The starting design was a 64-residue minibinder of two helices, set against a Sel1 repeat family protein from a Candidatus Competibacteraceae bacterium.

Target sequence: MNAPRPAGLALLALIVTASCEAPEPAMMPVILPPAPEVQRQAETGEAAAQFALAQYHLGDKDPAVMLRWLRASACQGDPLAQVSLGVLYDAGDRVYQDRIEAYLWFSWAAQQGNSEAAQFAVDLKTAMADDERAFAETLLQDGWLAMLDCRTQ

Starting binder: MKRSRARRFRIARRLLDRLRKRALESFEEAMAQADDPEEREEIRERFEEQLEAMDEILEAFRRR

Here is the predicted structure of the unmutated complex.
């Protein structure tokens, strides 16, 4: 008399199948206009959809829409969005250069385990003047979310 | 200072290479479905605009 576990077998198969397909977060298209579902996902706060819309708009002459979606995604903790904003602010491209804001974005991504962001933050501090560095470190302790203008509607 | 800029540039380049790969995959999928020559040209233009934007970001790093 065997006691098979069909429910356990089906559960294991579903987990394995989902795991094999789940690591493809880059399946959202970024060249064609976003599908209505992607647009709705971004509007309801899905960070990956927001990042995809930011990339779709990256080539726009006016960066405002790209920056709005990128910031929305970064404010929700998406490390790729955070690193992307940090790069823009350190480069001074599409925004006026602001090393303090760049440092805060990279530091947030680093706190979430992004080692490249951690290295970028260390390197960025060596490029700051002493007073900039001291101020940025104070903000990191006490006020950085307000500084980054992460507002909840 | 110069070593800091070189390291930061390499990290920025790696990020942008990931975004370029995503743009290429999206471009290839779009081109596989598009038969109209005018639509195909629009897809190429958008792809090129994204690549140019990424190049501009890296060039801004070099000027620093």

All structures and outcomes here were computed, and none was checked by experiment.

The binder's first helix began at a charged patch, where its Arg7, Arg8 and Arg14 formed salt bridges with target Asp123, Asp90 and Glu116, respectively. Near the turn between the helices, the binder met the target loop from Pro29 to Leu32. The second helix ran back past target Tyr56, Leu58 and Leu88, ending with binder Phe61 and Arg64 beside target Asp90 and Ala91.

With R46V and E49P in the second helix, predicted affinity fell sharply. No reliable pose emerged. Binder Arg46 had hydrogen-bonded to the backbone of target Ile31 and rested against Tyr56. Valine cannot make that side-chain bond, and proline tends to break helices, so either mutation could have been responsible.

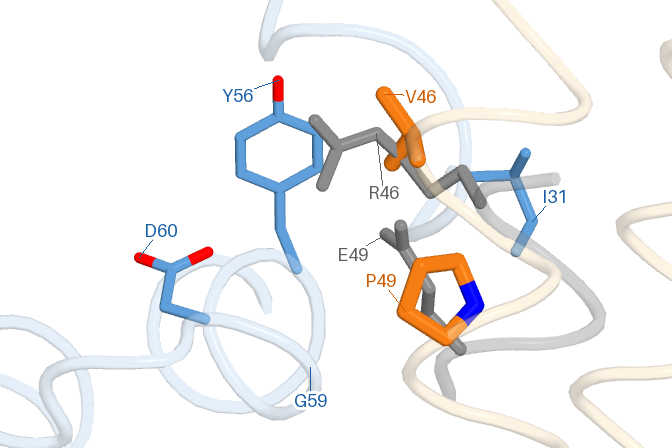
R46V and E49P overlaid on the earlier pose near target Ile31, Tyr56 and Asp60, with old side chains gray, new ones orange and target residues blue. Throughout, dashed lines are the polar contacts of just the one model drawn; the discussion ignores those that don't recur across predictions.

Computed affinity following M1L and R8D turned out far lower, and the binder could not be placed with confidence. Its Met1 had only grazed the target, whereas its Arg8 had paired with target Asp90 and lain against Phe120, Asp123 and Leu124. An aspartate among those acids would probably be repelled.

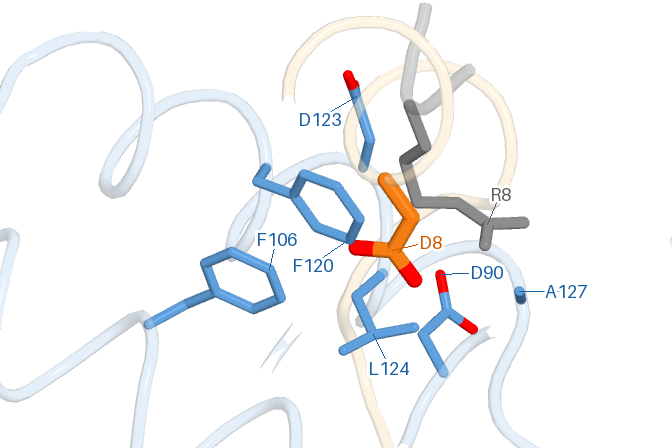
R8D overlaid on the earlier pose near target Asp90, Phe120 and Asp123.

The verdict on R14A, S26I and A30L was greatly reduced predicted binding, with no dependable pose. Alanine could not keep the salt bridge to target Glu116. Isoleucine lacked the hydroxyl of binder Ser26, which had bonded to the target backbone at Val30 and Ile31, and leucine may have crowded target Leu32.

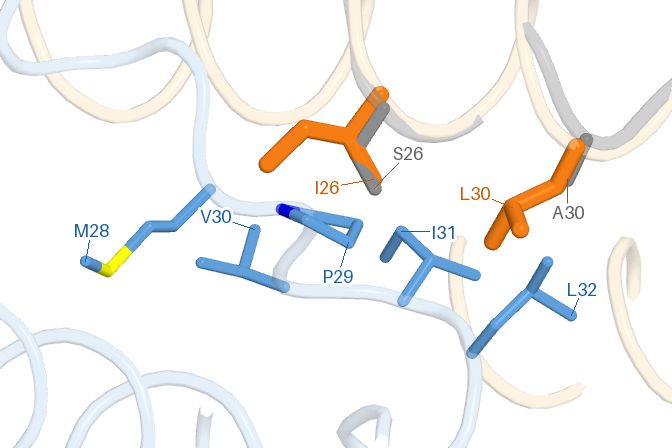
S26I and A30L overlaid on the earlier pose near target Val30, Ile31 and Leu32.

In a word, the prediction for I11V with E49Q was neutral. The smaller valine stayed against target Phe120, exchanging Gln119 for Glu116 as a neighbour. Binder residue 49 merely brushed target Gly59 whether charged or not.

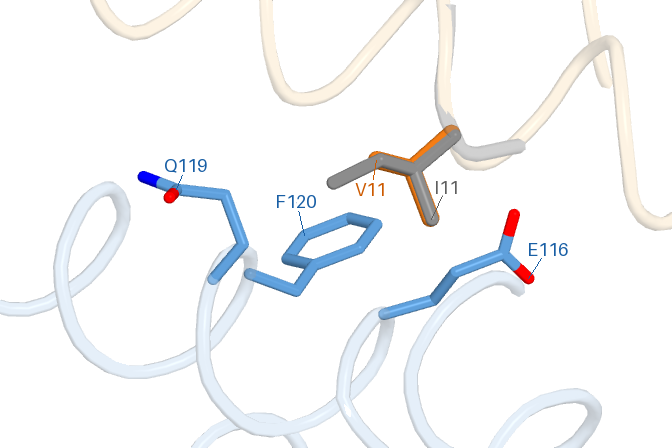
I11V beside target Glu116, Gln119 and Phe120.

The variant with I11R, A23L and Q50I was predicted to bind more tightly than the best design so far, and replaced it. Binder Arg11 kept the contact with target Phe120 while adding a hydrogen bond to Gln119 and a salt bridge to Asp123, a plausible fit for a side chain with a greasy stem and charged tip. Binder Leu23 reached target Leu32, and binder Ile50 traded hydrogen bonds at target Val30 and Gln55 for contact with Tyr56. Binder Arg46 also paired with target Asp60, while the bridge to Glu116 from binder Arg14 lapsed. No single mutation could be credited.

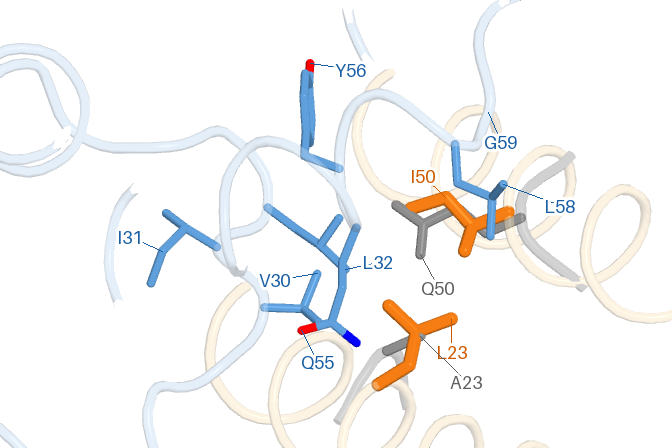
Q50I and A23L near target Leu32, Gln55 and Tyr56.

Predicted affinity for the R46N and E56D variant dropped steeply, and the pose shifted. Binder Asn46 bonded to the backbone of target Ile31 but lost the salt bridge to Asp60, while the shorter acid at binder position 56 no longer paired with target Arg94. The contacts of binder Leu23 with target Leu32 and binder Ile50 with target Tyr56 also disappeared.

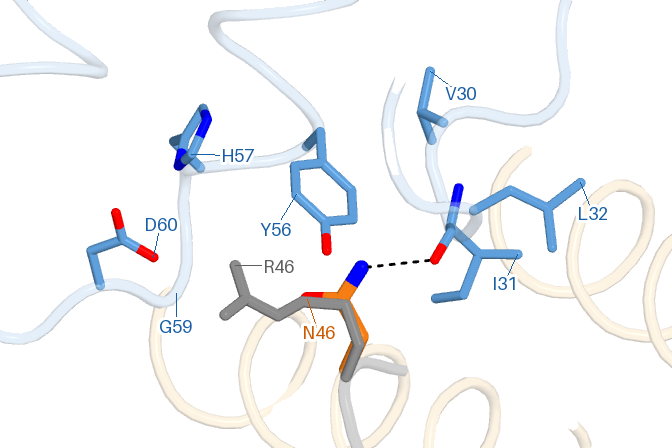
R46N near target Ile31, Tyr56 and Asp60.

Following R11F, A12V and I57A, modelled affinity was much lower and the pose uncertain. Phenylalanine could not reproduce the polar bonds of binder Arg11, valine added bulk beside target Phe120, and alanine shortened the side chain resting on target Leu88. Any of these may have mattered.

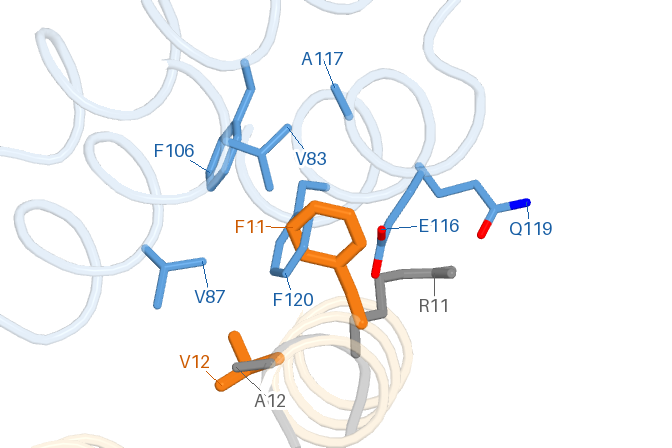
R11F and A12V overlaid on the earlier pose near target Val87, Gln119 and Phe120.

The verdict on F61Y and R64Q was improved predicted binding, and this became the best design so far. Binder Tyr61 stayed against target Asp90 and Ala91 and added a hydrogen bond to Asp90, as its new hydroxyl allowed. Binder Gln64 bonded to the target backbone at Asp90 and Ala91, where arginine had used Ala91 and Gly92. Neutral hydrogen-bond donors seemed to suit this spot, though the mutations were not separated.

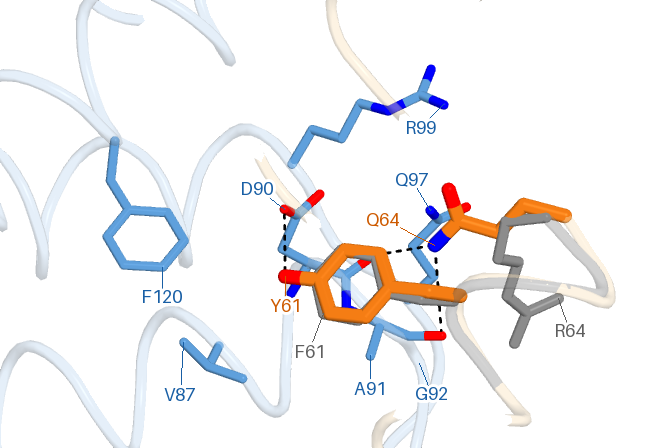
F61Y and R64Q near target Asp90, Ala91 and Gly92.

Taken together, L15S and E56D were worse in the prediction. Binder Leu15 had sat loosely over target Leu80, Val83 and Val87, and serine only skimmed Phe120, perhaps leaving that hydrophobic patch uncovered. Binder Asp56 again lacked the bridge to target Arg94.

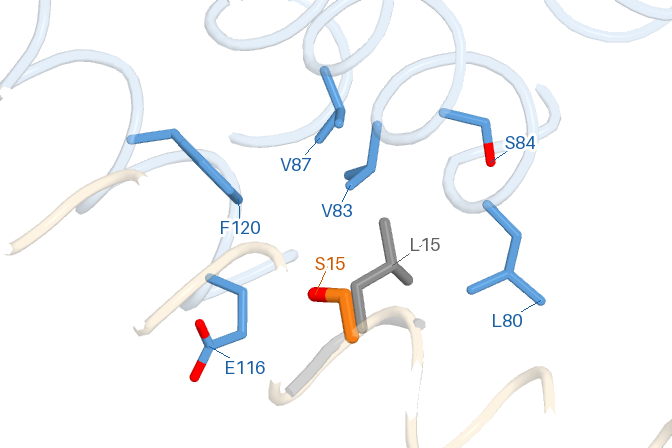
L15S near target Leu80, Val83, Val87 and Phe120.

Combining S26I, I50F and E56Y gave a far looser predicted binder than the best design so far, without a trustworthy pose. The mutations removed the groups that had bonded to target Ile31 and Arg94, and put a bulky ring where isoleucine had met target Tyr56.

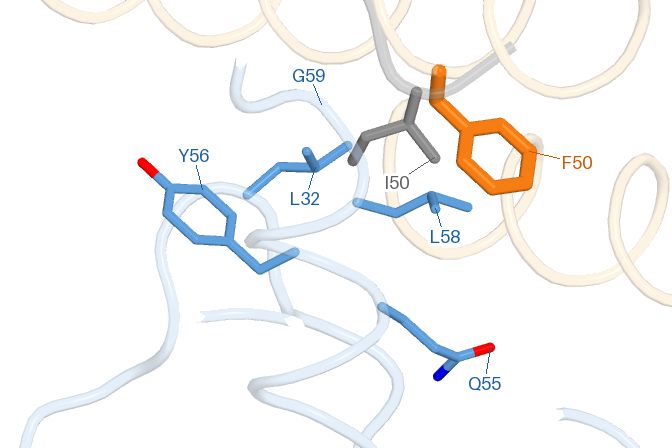
I50F overlaid on the earlier pose near target Gln55, Tyr56 and Leu58.

Predicted affinity for the E56S and Y61R variant went down a long way. Binder Ser56 exchanged the bridge to target Arg94 for a hydrogen bond to Asp93. Binder Arg61 formed a salt bridge with target Asp90, but gave up the ring's packing and brought positive charge near target Arg99, which may have outweighed the new bond.

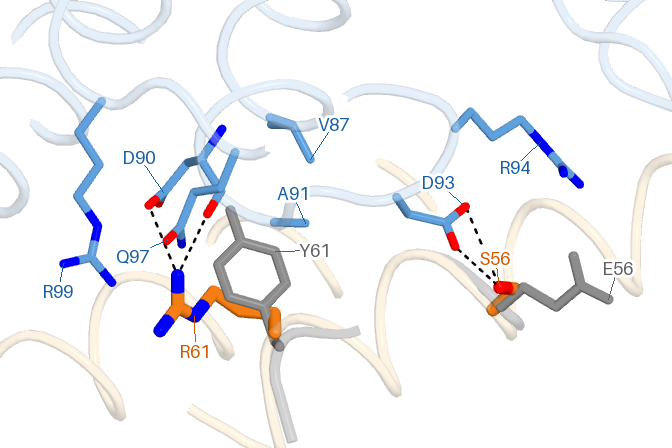
Y61R and E56S near target Asp90, Asp93, Arg94 and Arg99.

Computed affinity following S4T and Y61W turned out lower. Binder Thr4 touched target Asp123 and Thr126 but lost serine's backbone hydrogen bond to Asp123. Binder Trp61 added contact with target Val87 but did not bond to Asp90. Extra packing apparently did not repay the lost polar bonds.

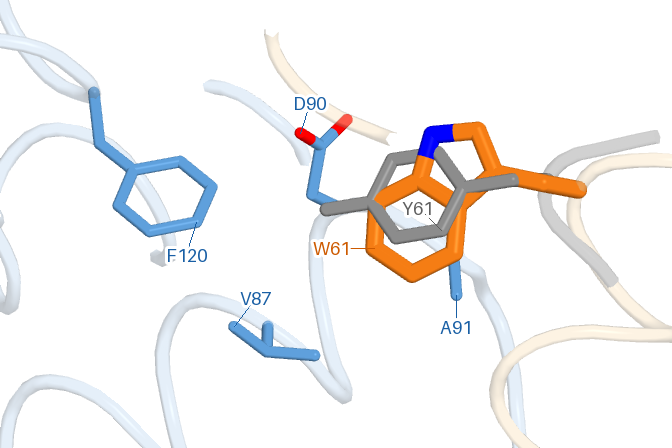
Y61W beside target Val87, Asp90 and Ala91.

For A12L, A53Q and Y61M, the verdict was severely reduced predicted binding. Binder Leu12 reached target Val87, and binder Gln53 bonded to target Arg94 instead of resting on Leu58. Binder Met61 covered target Asp90 and Ala91 without tyrosine's hydrogen bond. Further away, binder Arg46 lost its bridge to target Asp60, so the cost may have been widely spread.

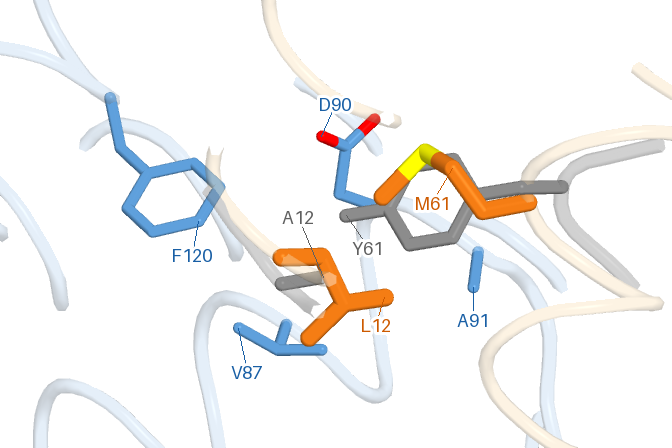
Y61M and A12L near target Val87, Asp90 and Phe120.

The one-word prediction for R8N with R22V was worse. Binder Asn8 bonded to the backbone of target Phe120 but lost the Asp90 salt bridge and the contacts with Asp123 and Leu124. Binder residue 22 hardly met the target before or after, making the lost Arg8 the likelier cause.

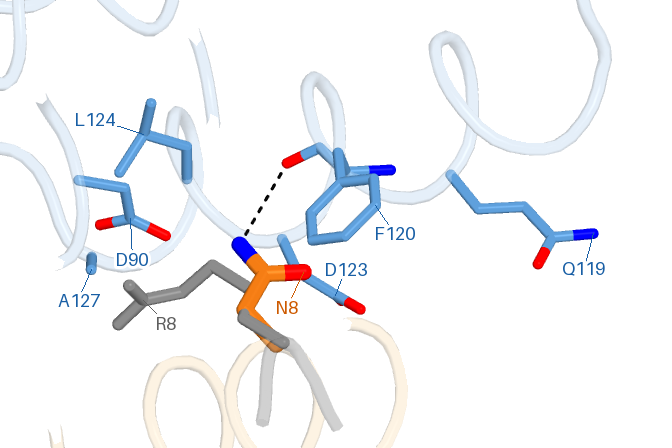
R8N near target Asp90, Phe120, Asp123 and Leu124.

With I50Y and Q64R, the binder was predicted to hold much more loosely than the best design so far. Its Tyr50 lay against target Gln55 and Leu58 instead of Tyr56, and its Met54 lost Leu58, suggesting that the ring displaced its neighbour. The restored Arg64 lacked glutamine's bonds to the target backbone.

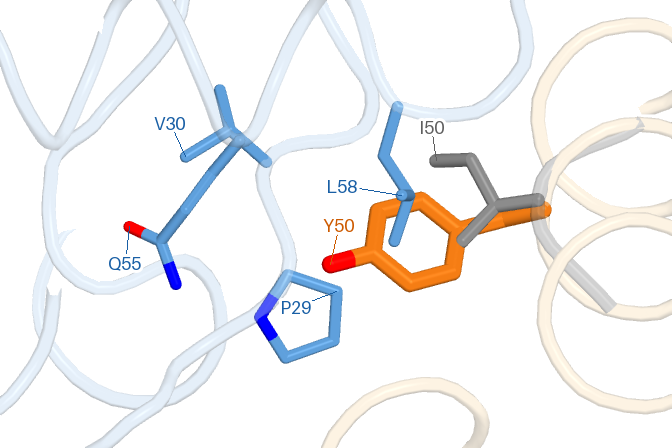
I50Y near target Gln55 and Leu58, with the old binder overlaid on the new pose.

Predicted affinity for the R22Q, F27L and E56D variant stayed about the same. Binder Gln22 picked up target Met28, and binder Leu27 kept phenylalanine's contact with target Leu32. Binder Asp56 again gave up the Arg94 bridge, which suggested that the earlier losses involving E56D owed more to R46N and L15S.

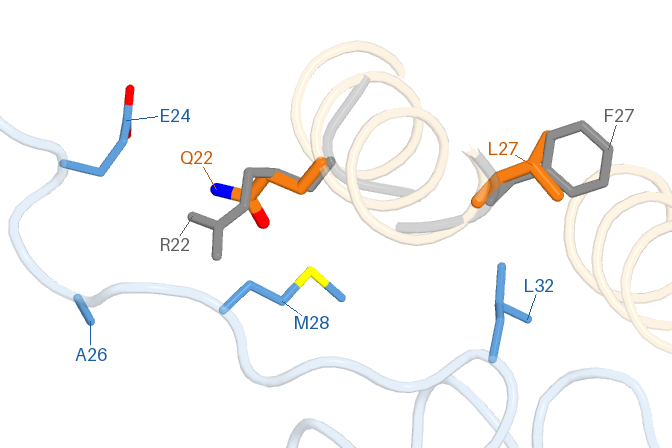
R22Q and F27L near target Ala26, Met28 and Leu32.

Modelled affinity following L15Y and E29V was essentially unchanged. Binder Tyr15 hydrogen-bonded to target Ser84 and the Leu80 backbone, and lay against Val83, Glu116 and Phe120. However, binder Val29 drew back from target Val30, and binder Arg8 and Leu19 lost target Phe120 and Phe51, respectively. Gains and losses may have cancelled.

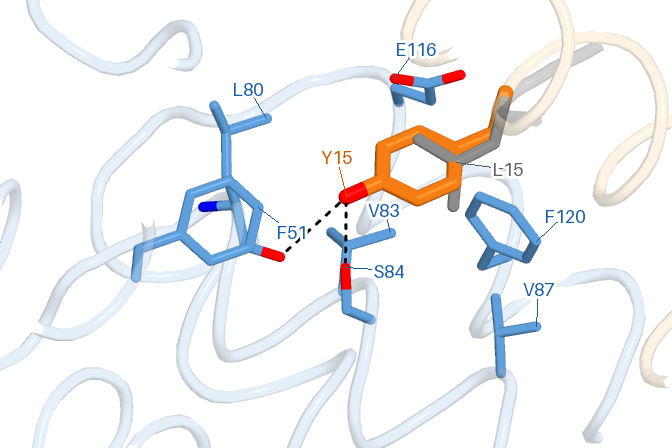
L15Y near target Leu80, Val83, Ser84 and Phe120.

The verdict on R22D, I50Y and E56D was a large reduction in predicted binding. The pose shifted, with binder Asp22 meeting target Leu11 and binder Asp56 again missing target Arg94. Binder Tyr50 bonded to the target backbone at Gln55 and Tyr56, but binder Leu19 and Ile43 lost target Phe51 and Leu32. As before, a ring at position 50 may have been too bulky.

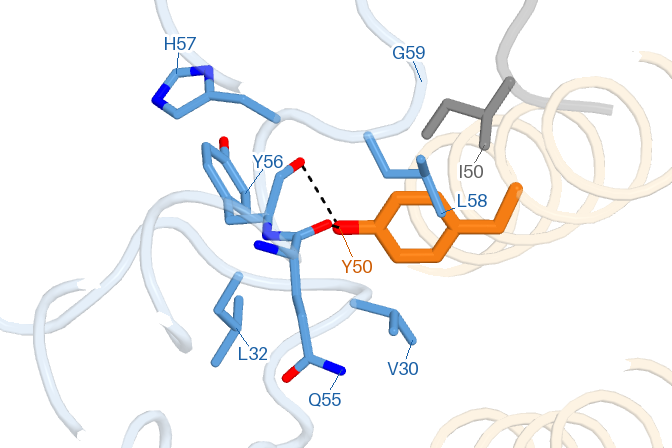
I50Y near target Val30, Gln55, Tyr56 and Gly59.

R18N with I43W could be summed up as worse in the prediction. Binder Trp43 touched target Leu32 just as isoleucine had. Binder Asn18 lost the salt bridge to target Glu116, but the binder's Arg11 and Arg14 took it over, so the contacts did not clearly explain the decline.

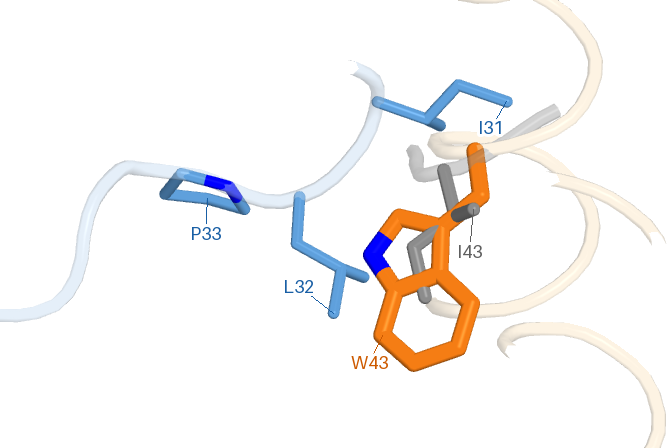
I43W beside target Ile31, Leu32 and Pro33.

The best design overall carried I11R, A23L, Q50I, F61Y and R64Q. It had a confidently modelled interface and was predicted to bind better than the start.

Final binder: MKRSRARRFRRARRLLDRLRKRLLESFEEAMAQADDPEEREEIRERFEEILEAMDEILEAYRRQ

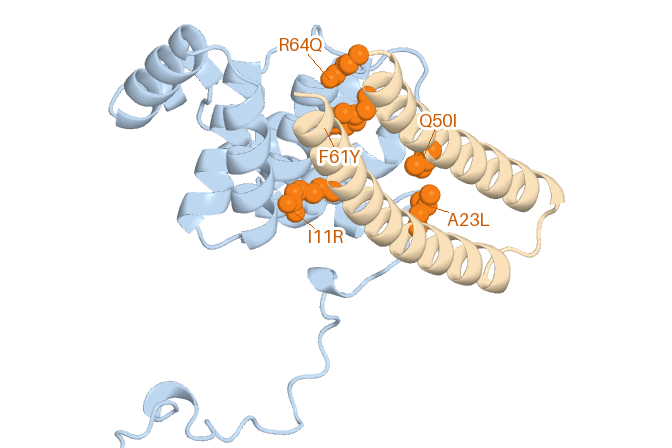
The final complex, with the target pale blue, the binder pale orange and side chains that differ from the start as orange spheres.

Because mutations came in groups, the preferences at single positions remained inferences. The predictions favored arginines facing the target's acids: binder position 8 for Asp90, 11 for Asp123 and 46 for Asp60. They also favored neutral donors, with binder Tyr61 and Gln64 at target Asp90 and Ala91, and binder Ser26 at the backbone of target Ile31.

Between these polar anchors, the predictions favored moderately sized hydrophobic side chains: binder Ile50 against target Tyr56, binder Ile57 against target Leu88, and binder Leu23 and Ile43 along the target's Ile31 and Leu32. Binder position 15 accepted leucine or tyrosine, and position 56 seemed able to spare its salt bridge. The changes to avoid, by these predictions, were shortening the anchoring arginines, putting an acid at binder position 8, isoleucine at 26, serine at 15, a ring at 50 or proline within a helix, and replacing Tyr61, particularly with a positive charge near target Arg99.